The target is phosphohistidine phosphatase from Alteromonadaceae.

Target sequence: MYIFVMRHGEAAPSLQNDQQRPLNESGVAQAQQCGHWLESFSKRSKKPVSHAMVSPYLRTQQTFEHVSKITNIANVNENSDIVPNGNCQVMHYFIDQFAVKNNDLTGLLLVSHMPFVSYFIDEMCDIHTSKIFSTGTIVCLDYNVDESKGYIYDSFTPD

Starting nanobody, numbered sequentially along its chain: QVKLEESGGGLVQAGGSLRLSCAASERASRILVMAWFRQAPGAEREFVAVIAWETGTTYYADSVKGRFTISRDNAKVTVYLQMNNLKREDTAVYFCAVLLPGPRRPRGEYNLYWGQGTQVTVSS

Backbone model:
């Protein structure tokens, strides 16, 4: 199955509450580009992004809002385990249980943060790239649920 | 060497309720998740419910969603499974599992530890 690991779009500078930092205009444009890329990917693969898990932070919620206006994602859940300091082994285990005998799951989008997204692709693929995601970057994993392991299949970085 | 002590299984009539408990011999700070699985006679072990220990985030198999509730007591290092509106299809041995930090085992298996199981039998 495909797992899309996305860092939120560019956000306004921190004021008093990091969790409430909104997207700026550039971040909105990044999210829209990502939405178009995901829609194009889904049409070529004939596998829609059926599910999303979104960090509770405002910037990740707003990123998903703009993505979802362009490519419809039917099943969306807020997830507190993909916040910046989330545990990748916990999420790896959750995704494995979530994917077992779930025929409705054709593609999964995670909308999260650095450093989580970097550690997560390394955990899911059993590699040590320490990849730095710029804002709005999506990495697509081709994930084998039976082997509990994936590889980096594609990526997209918006302007 | 973590030990899991399961309890609360038994015989119950359809429509009834049971509460399973599983105490872990581990520090709460080392627990990543705890989960319940079940195995009916002649079937493969199947996932029932999971709870992320730190955040309390839960996920359920579709077959039990809305009827079963997983919860935790951090001080007792204990996970619970409240099973309501039980059906004959829920008859199985129920296993507790705990995920601990550390590298995957040599074959890519999770660092997962299992209880011995507790029988749940739902009669008509």
């Amino acid at each position: 199955m495909y797992i899309f690991v996305m860092r939120h779009g560019e956000a306004a500078p921190s004021l008093q509450n990091d969790q409430q930092r909104p997207l700026n205009e550039s971040g909105v444009a990044q999210a829209q580009q990502c939405g178009h890329w995901l829609e194009s990917f889904s049409k070529r693969s004939k596998k829609p992004v059926s599910h999303a898990m979104v960090s509770p932070y405002l910037r990740t919620q707003q990123t998903f809002e703009h993505v979802s206006k362009i490519t419809n994602i039917a099943n969306v859940n807020e997830n507190s385990d993909i916040v910046p300091n989330g545990n990748c082994q916990v999420m790896h285990y959750f995704i494995d249980q979530f994917a077992v005998k779930n025929n409705d799951l054709t593609g999964l989008l995670l909308v999260s943060h650095m450093p989580f997204v970097s550690y997560f692709i390394d955990e899911m693929c059993d590699i040590h790239t320490s990849k730095i995601f710029s804002t709005g970057t999506i990495v697509c994993l081709d994930y084998n649920v039976d082997e509990s392991k994936g590889y980096i299949y594609d990526s997209f970085t918006p302007d | 060497q973590v030990k899991l002590e399961e309890s609360g299984g038994g015989l119950v009539q359809a429509g009834g309720s049971l509460r399973l408990s599983c105490a872990a011999s581990e520090r709460a700070s080392r627990i990543l998740v705890m989960a319940w699985f079940r195995q009916a006679p002649g079937a493969e072990r199947e996932f029932v419910a999971v709870i992320a220990w730190e955040t309390g985030t839960t996920y359920y198999a579709d077959s039990v969603k809305g009827r079963f509730t997983i919860s935790r007591d951090n001080a007792k290092v204990t996970v619970y499974l409240q099973m309501n509106n039980l059906k004959r299809e829920d008859t199985a041995v129920y296993f507790c599992a705990v995920l601990l930090p550390g590298p995957r085992r040599p074959r890519g298996e999770y660092n997962l530890y299992w209880g011995q199981g507790t029988q749940v039998t739902v009669s008509s």

All structures and outcomes here are computed predictions, and none has been checked by experiment.

## Mutant 1

L99I with R104Y greatly underperforms the starting design, the initial reference, in silico. In the reference's CDR3, L99 rests against target Y93, and R104 hydrogen-bonds to target H92 and S148. The mutant cannot be placed reliably, and either mutation could be responsible.

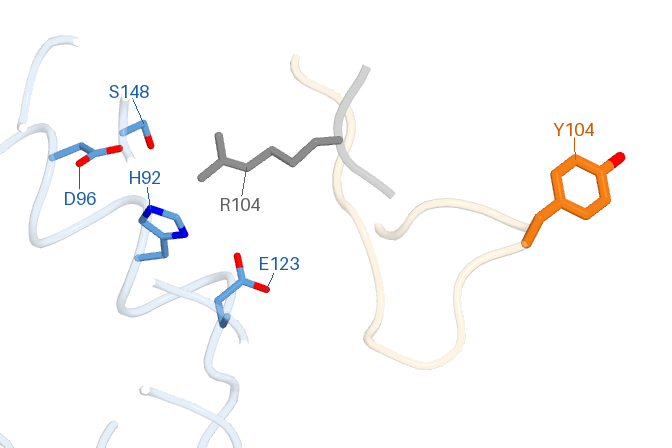
R104Y overlaid on the reference pose, with the old side chain gray, the new one orange, and target H92, D96, E123 and S148 blue. In every panel, a dashed line is a polar contact in that particular model; the text goes by what most predictions agree on, which may be fewer bonds.

## Mutant 2

L32I brings a large predicted loss. This CDR1 leucine touches target V90, whereas isoleucine leaves the binding mode uncertain. The two are similar in size and hydrophobicity, so the position of the branch may matter.

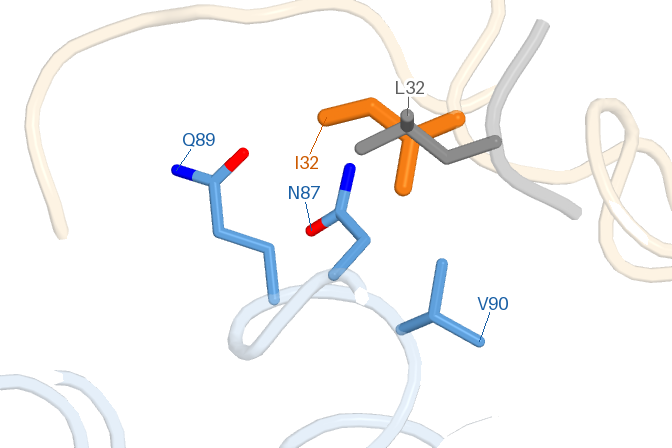
L32I beside target N87, Q89 and V90.

## Mutant 3

With Y59N and Y110S, predicted affinity falls. CDR3's Y110 lies against target Y93 and D96 and hydrogen-bonds to target D96 and the backbone of H92 and Y93; serine keeps no stable contact. In CDR2, position 59 trades packing against target F98 for a hydrogen bond to target K101.

The binder also shifts, so that its Y60 gains a backbone hydrogen bond to target K101 while its K65 nears that same positive charge. Lost aromatic contacts and repulsion could both contribute.

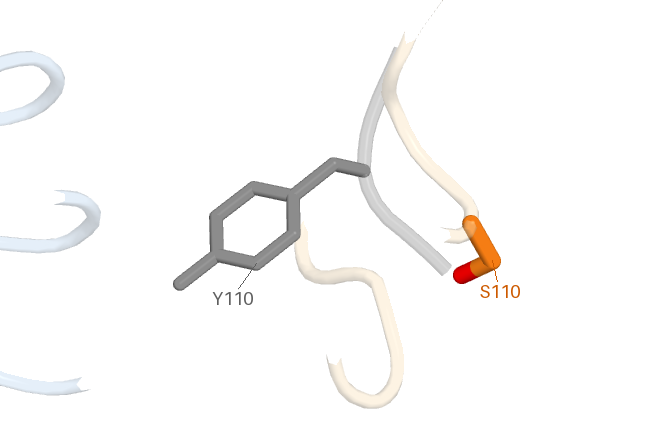
Y110S, with the reference binder overlaid on the mutant's pose.

## Mutant 4

I51Y with A52K is predicted to be very damaging. In CDR2, I51 only grazes target F94, while A52 sits against it. No dependable complex emerges, perhaps because a long, charged lysine or a bulky tyrosine fits poorly beside that ring.

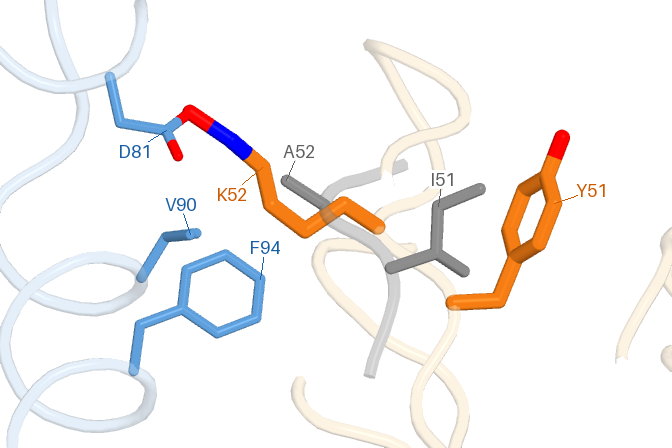
I51Y and A52K with target D81, V90 and F94.

## Mutant 5

The Y59R mutant is expected to be a much weaker binder. The reference tyrosine meets target F98, but the mutant's placement is unresolved. A positive charge may be a poor substitute against this nonpolar surface.

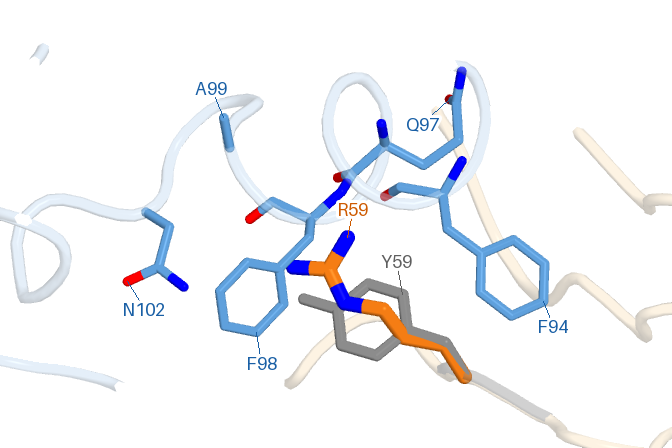
Y59R on the reference pose, near target F94, Q97 and F98.

## Mutant 6

Predicted affinity falls steeply with L32F and P101L. Binder L32 contacts target V90, and CDR3's P101 just brushes target Q89. The mutant has no trustworthy pose; crowding at 32 and an altered loop at 101 are both plausible causes.

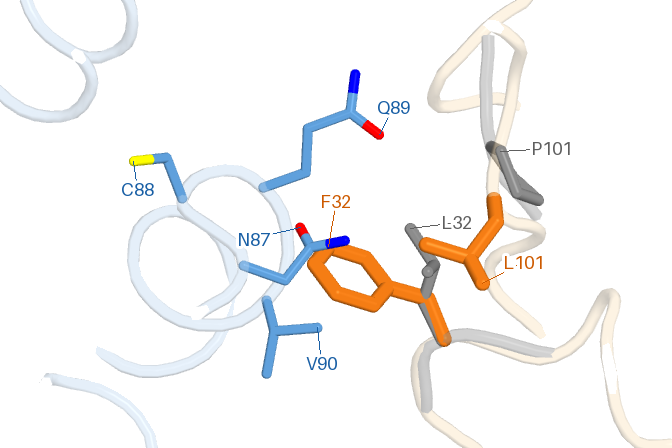
L32F and P101L on the reference pose, with target N87, C88, Q89 and V90.

## Mutant 7

T57R and Y110R together give a large predicted loss. CDR2's T57 hydrogen-bonds to target D81 and touches target F94, while binder Y110 engages target H92, Y93 and D96. Both positions face an aspartate, yet the arginines yield no convincing complex, suggesting that opposite charge alone is insufficient.

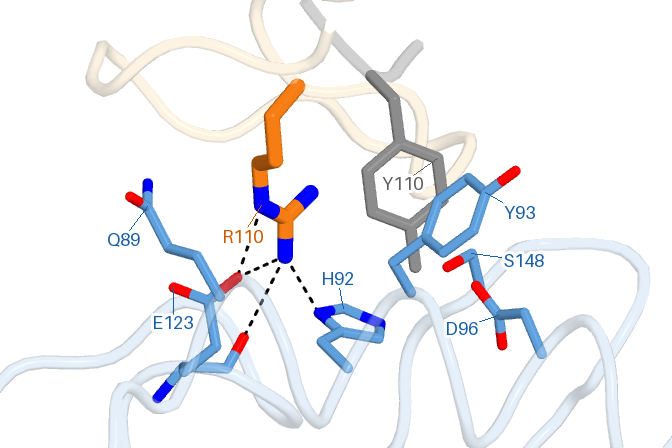
Y110R with target H92, Y93, D96 and their neighbours.

## Mutant 8

P101Y underperforms badly in silico. The proline hardly reaches target Q89, so its contacts do not explain why the binding mode becomes uncertain. Its rigid ring may help shape CDR3.

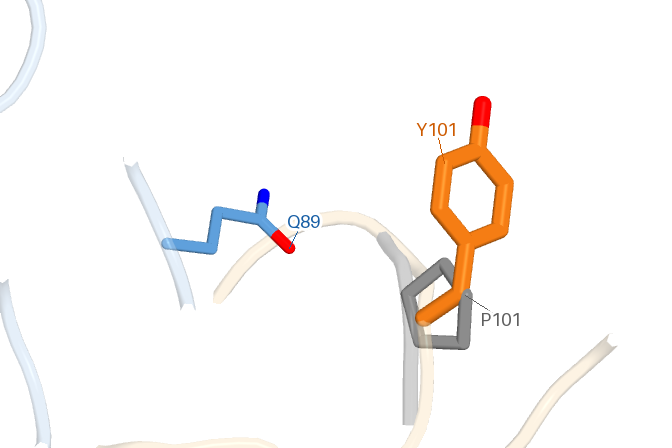
P101Y beside target Q89.

## Mutant 9

V50I with L112I is predicted to be advantageous, and this mutant becomes the reference. Larger by one carbon, CDR2's I50 retains target Y93 and F94 and also reaches Q97. CDR3's position 112 still meets target Y93, although binder T57 and Y59 lose their packing against target F94 and F98, respectively. Fuller packing at 50 may explain the gain, but neither mutation is tested alone.

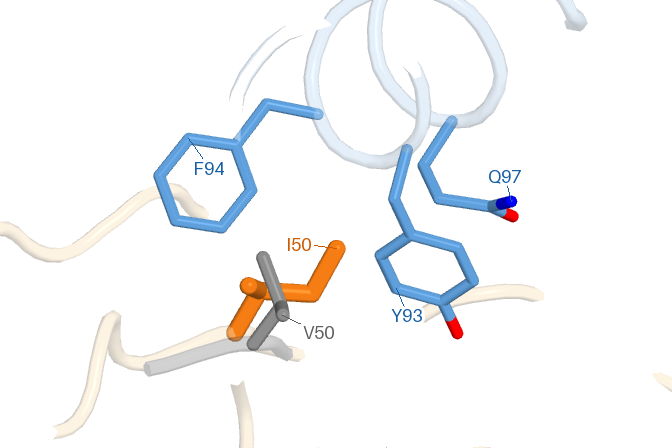
V50I with target Y93, F94 and Q97.

## Mutant 10

T55I sharply lowers predicted affinity. This CDR2 threonine lies against target S80 and D81 and hydrogen-bonds to the aspartate. Isoleucine lacks the hydroxyl, which may be why the mutant finds no well-defined pose.

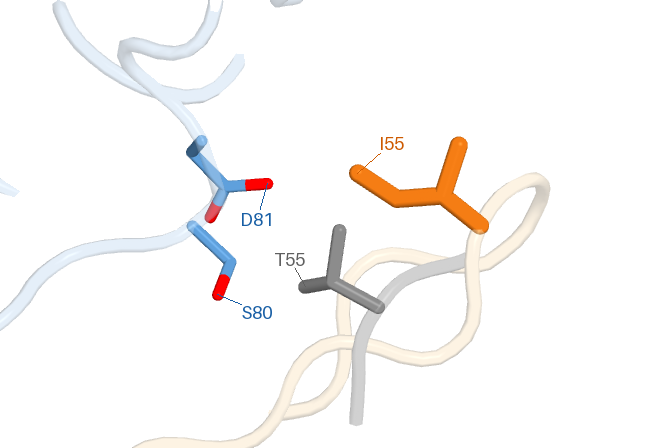
T55I beside target S80 and D81.

## Mutant 11

I51L with G102D is expected to make a far weaker binder. Binder I51 has only marginal contact with target F94, whereas CDR3's G102 makes a backbone hydrogen bond to target Q89. The mutant's placement is unclear. Aspartate might disfavor a loop shape that glycine allows, though I51L could also contribute.

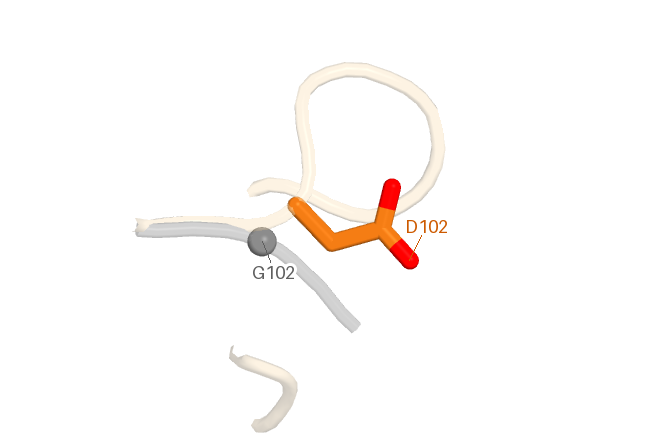
G102D, with no target residue near enough to be drawn.

## Mutant 12

A large predicted loss follows A52V and L99F. Binder A52 and L99 already touch target F94 and Y93, respectively. Enlarging both gives no reliable complex, possibly because one or both overfill the space beside these rings.

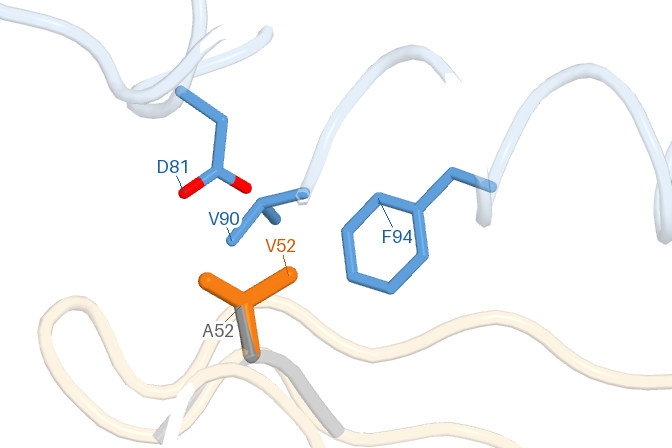
A52V on the reference pose, with target D81, V90 and F94.

## Mutant 13

Y59R with R104P is predicted to be severely damaging. In this reference, Y59 hydrogen-bonds to target N79 and leans on target F94, while R104 bonds to target H92 and S148. The mutant cannot be positioned with confidence. Proline cannot supply arginine's hydrogen bonds, but Y59R already fares poorly alone in mutant 5, so proline's share is unknown.

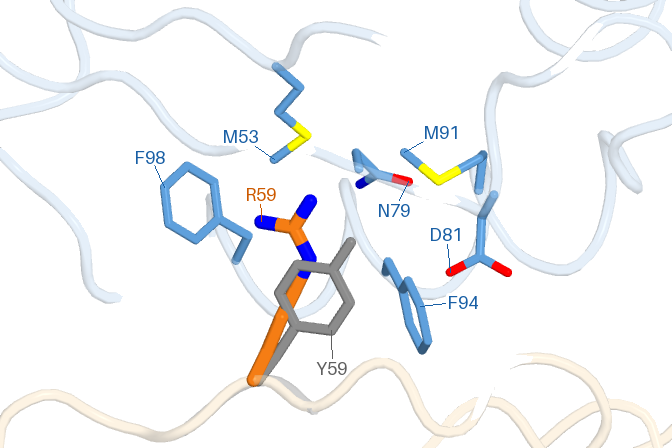
Y59R on the reference pose, near target N79, D81, F94 and F98.

## Mutant 14

Predicted affinity rises with Y59L and I112L, making this mutant the reference. Binder L59 gives up the hydrogen bond to target N79 and nestles against target F94, Q97 and F98. Position 112, restored to its original leucine, only skims target Y93. Binder T57 regains target F94, while framework F47 loses target Q97. Leucine plausibly suits this largely nonpolar patch, although the reversion may contribute.

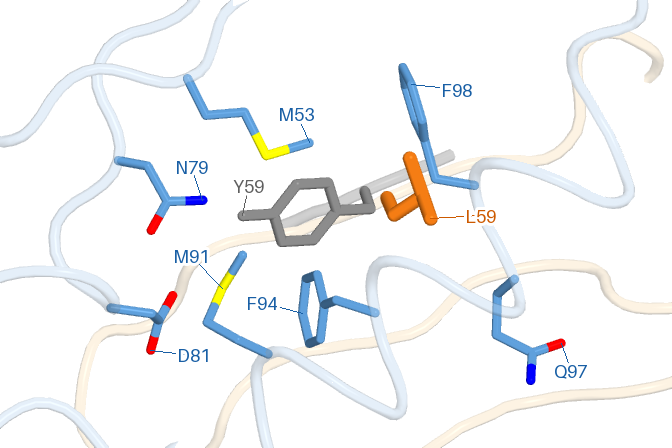
Y59L with target N79, F94, Q97 and F98.

## Mutant 15

L59N with P101V underperforms by a wide margin in silico. Asparagine replaces the leucine that covers target F94, Q97 and F98, and valine replaces the proline near target Q89. No clear binding mode remains, which could reflect lost hydrophobic packing, a changed loop, or both.

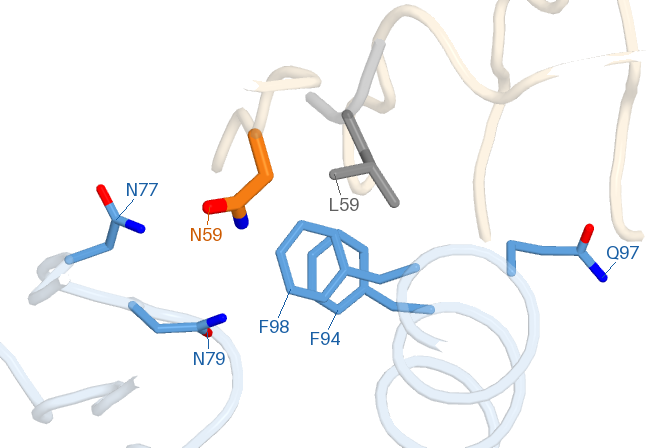
L59N with target N77, N79, F94, Q97 and F98.

## Mutant 16

With V33F and L112F, predicted affinity falls heavily. CDR1's V33 sits among target V90, Y93 and F94, while binder L112 scarcely meets target Y93. The mutant's pose is uncertain. Crowding at the closely surrounded position 33 seems likely, but cannot be separated from the change at 112.

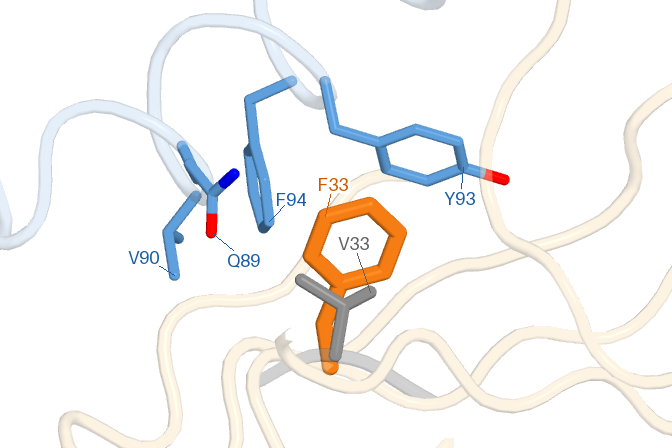
V33F on the reference pose, with target Q89, V90, Y93 and F94.

## Mutant 17

Y110H gives a predicted gain and is carried forward. Histidine keeps the packing against target H92 and Y93 and the hydrogen bond to target D96, while losing the bond to target H92's backbone and the packing against D96. Binder R104 gains a hydrogen bond to the backbone of target S148. A smaller polar ring may preserve the useful contacts while letting CDR3 settle more favorably.

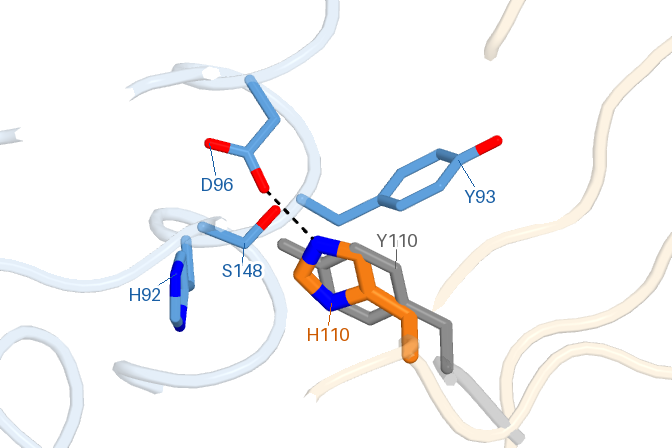
Y110H with target H92, Y93, D96 and S148.

## The final design

Mutant 17 is the best overall and far outperforms the starting design in silico. It carries V50I, Y59L and Y110H.

Final sequence: QVKLEESGGGLVQAGGSLRLSCAASERASRILVMAWFRQAPGAEREFVAIIAWETGTTLYADSVKGRFTISRDNAKVTVYLQMNNLKREDTAVYFCAVLLPGPRRPRGEHNLYWGQGTQVTVSS

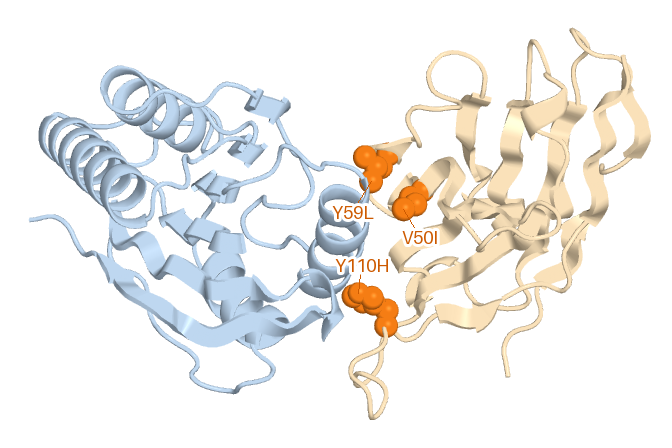
The final complex, with the target pale blue, the binder pale orange, and V50I, Y59L and Y110H as orange spheres.

## What the predictions favor

The predictions favor compact aliphatic side chains against the target's helical surface at V90, Y93, F94, Q97 and F98. Binder L32, V33, I50, A52, L59, L99 and L112 provide this cover. Around it they favor hydrogen-bonding groups: binder T55 and T57 at target D81, the G102 backbone at target Q89, and R104 at target H92 and S148. Binder position 110 does best with histidine, a polar ring that meets target H92, Y93 and D96.

Single mutations argue against isoleucine at binder 32 or 55, arginine at 59, and tyrosine in place of P101. Paired mutations suggest, less conclusively, avoiding extra bulk at 33, 52 and 99, new charges at 52, 57, 102 and 110, small polar residues at 59 and 110, and replacement of R104.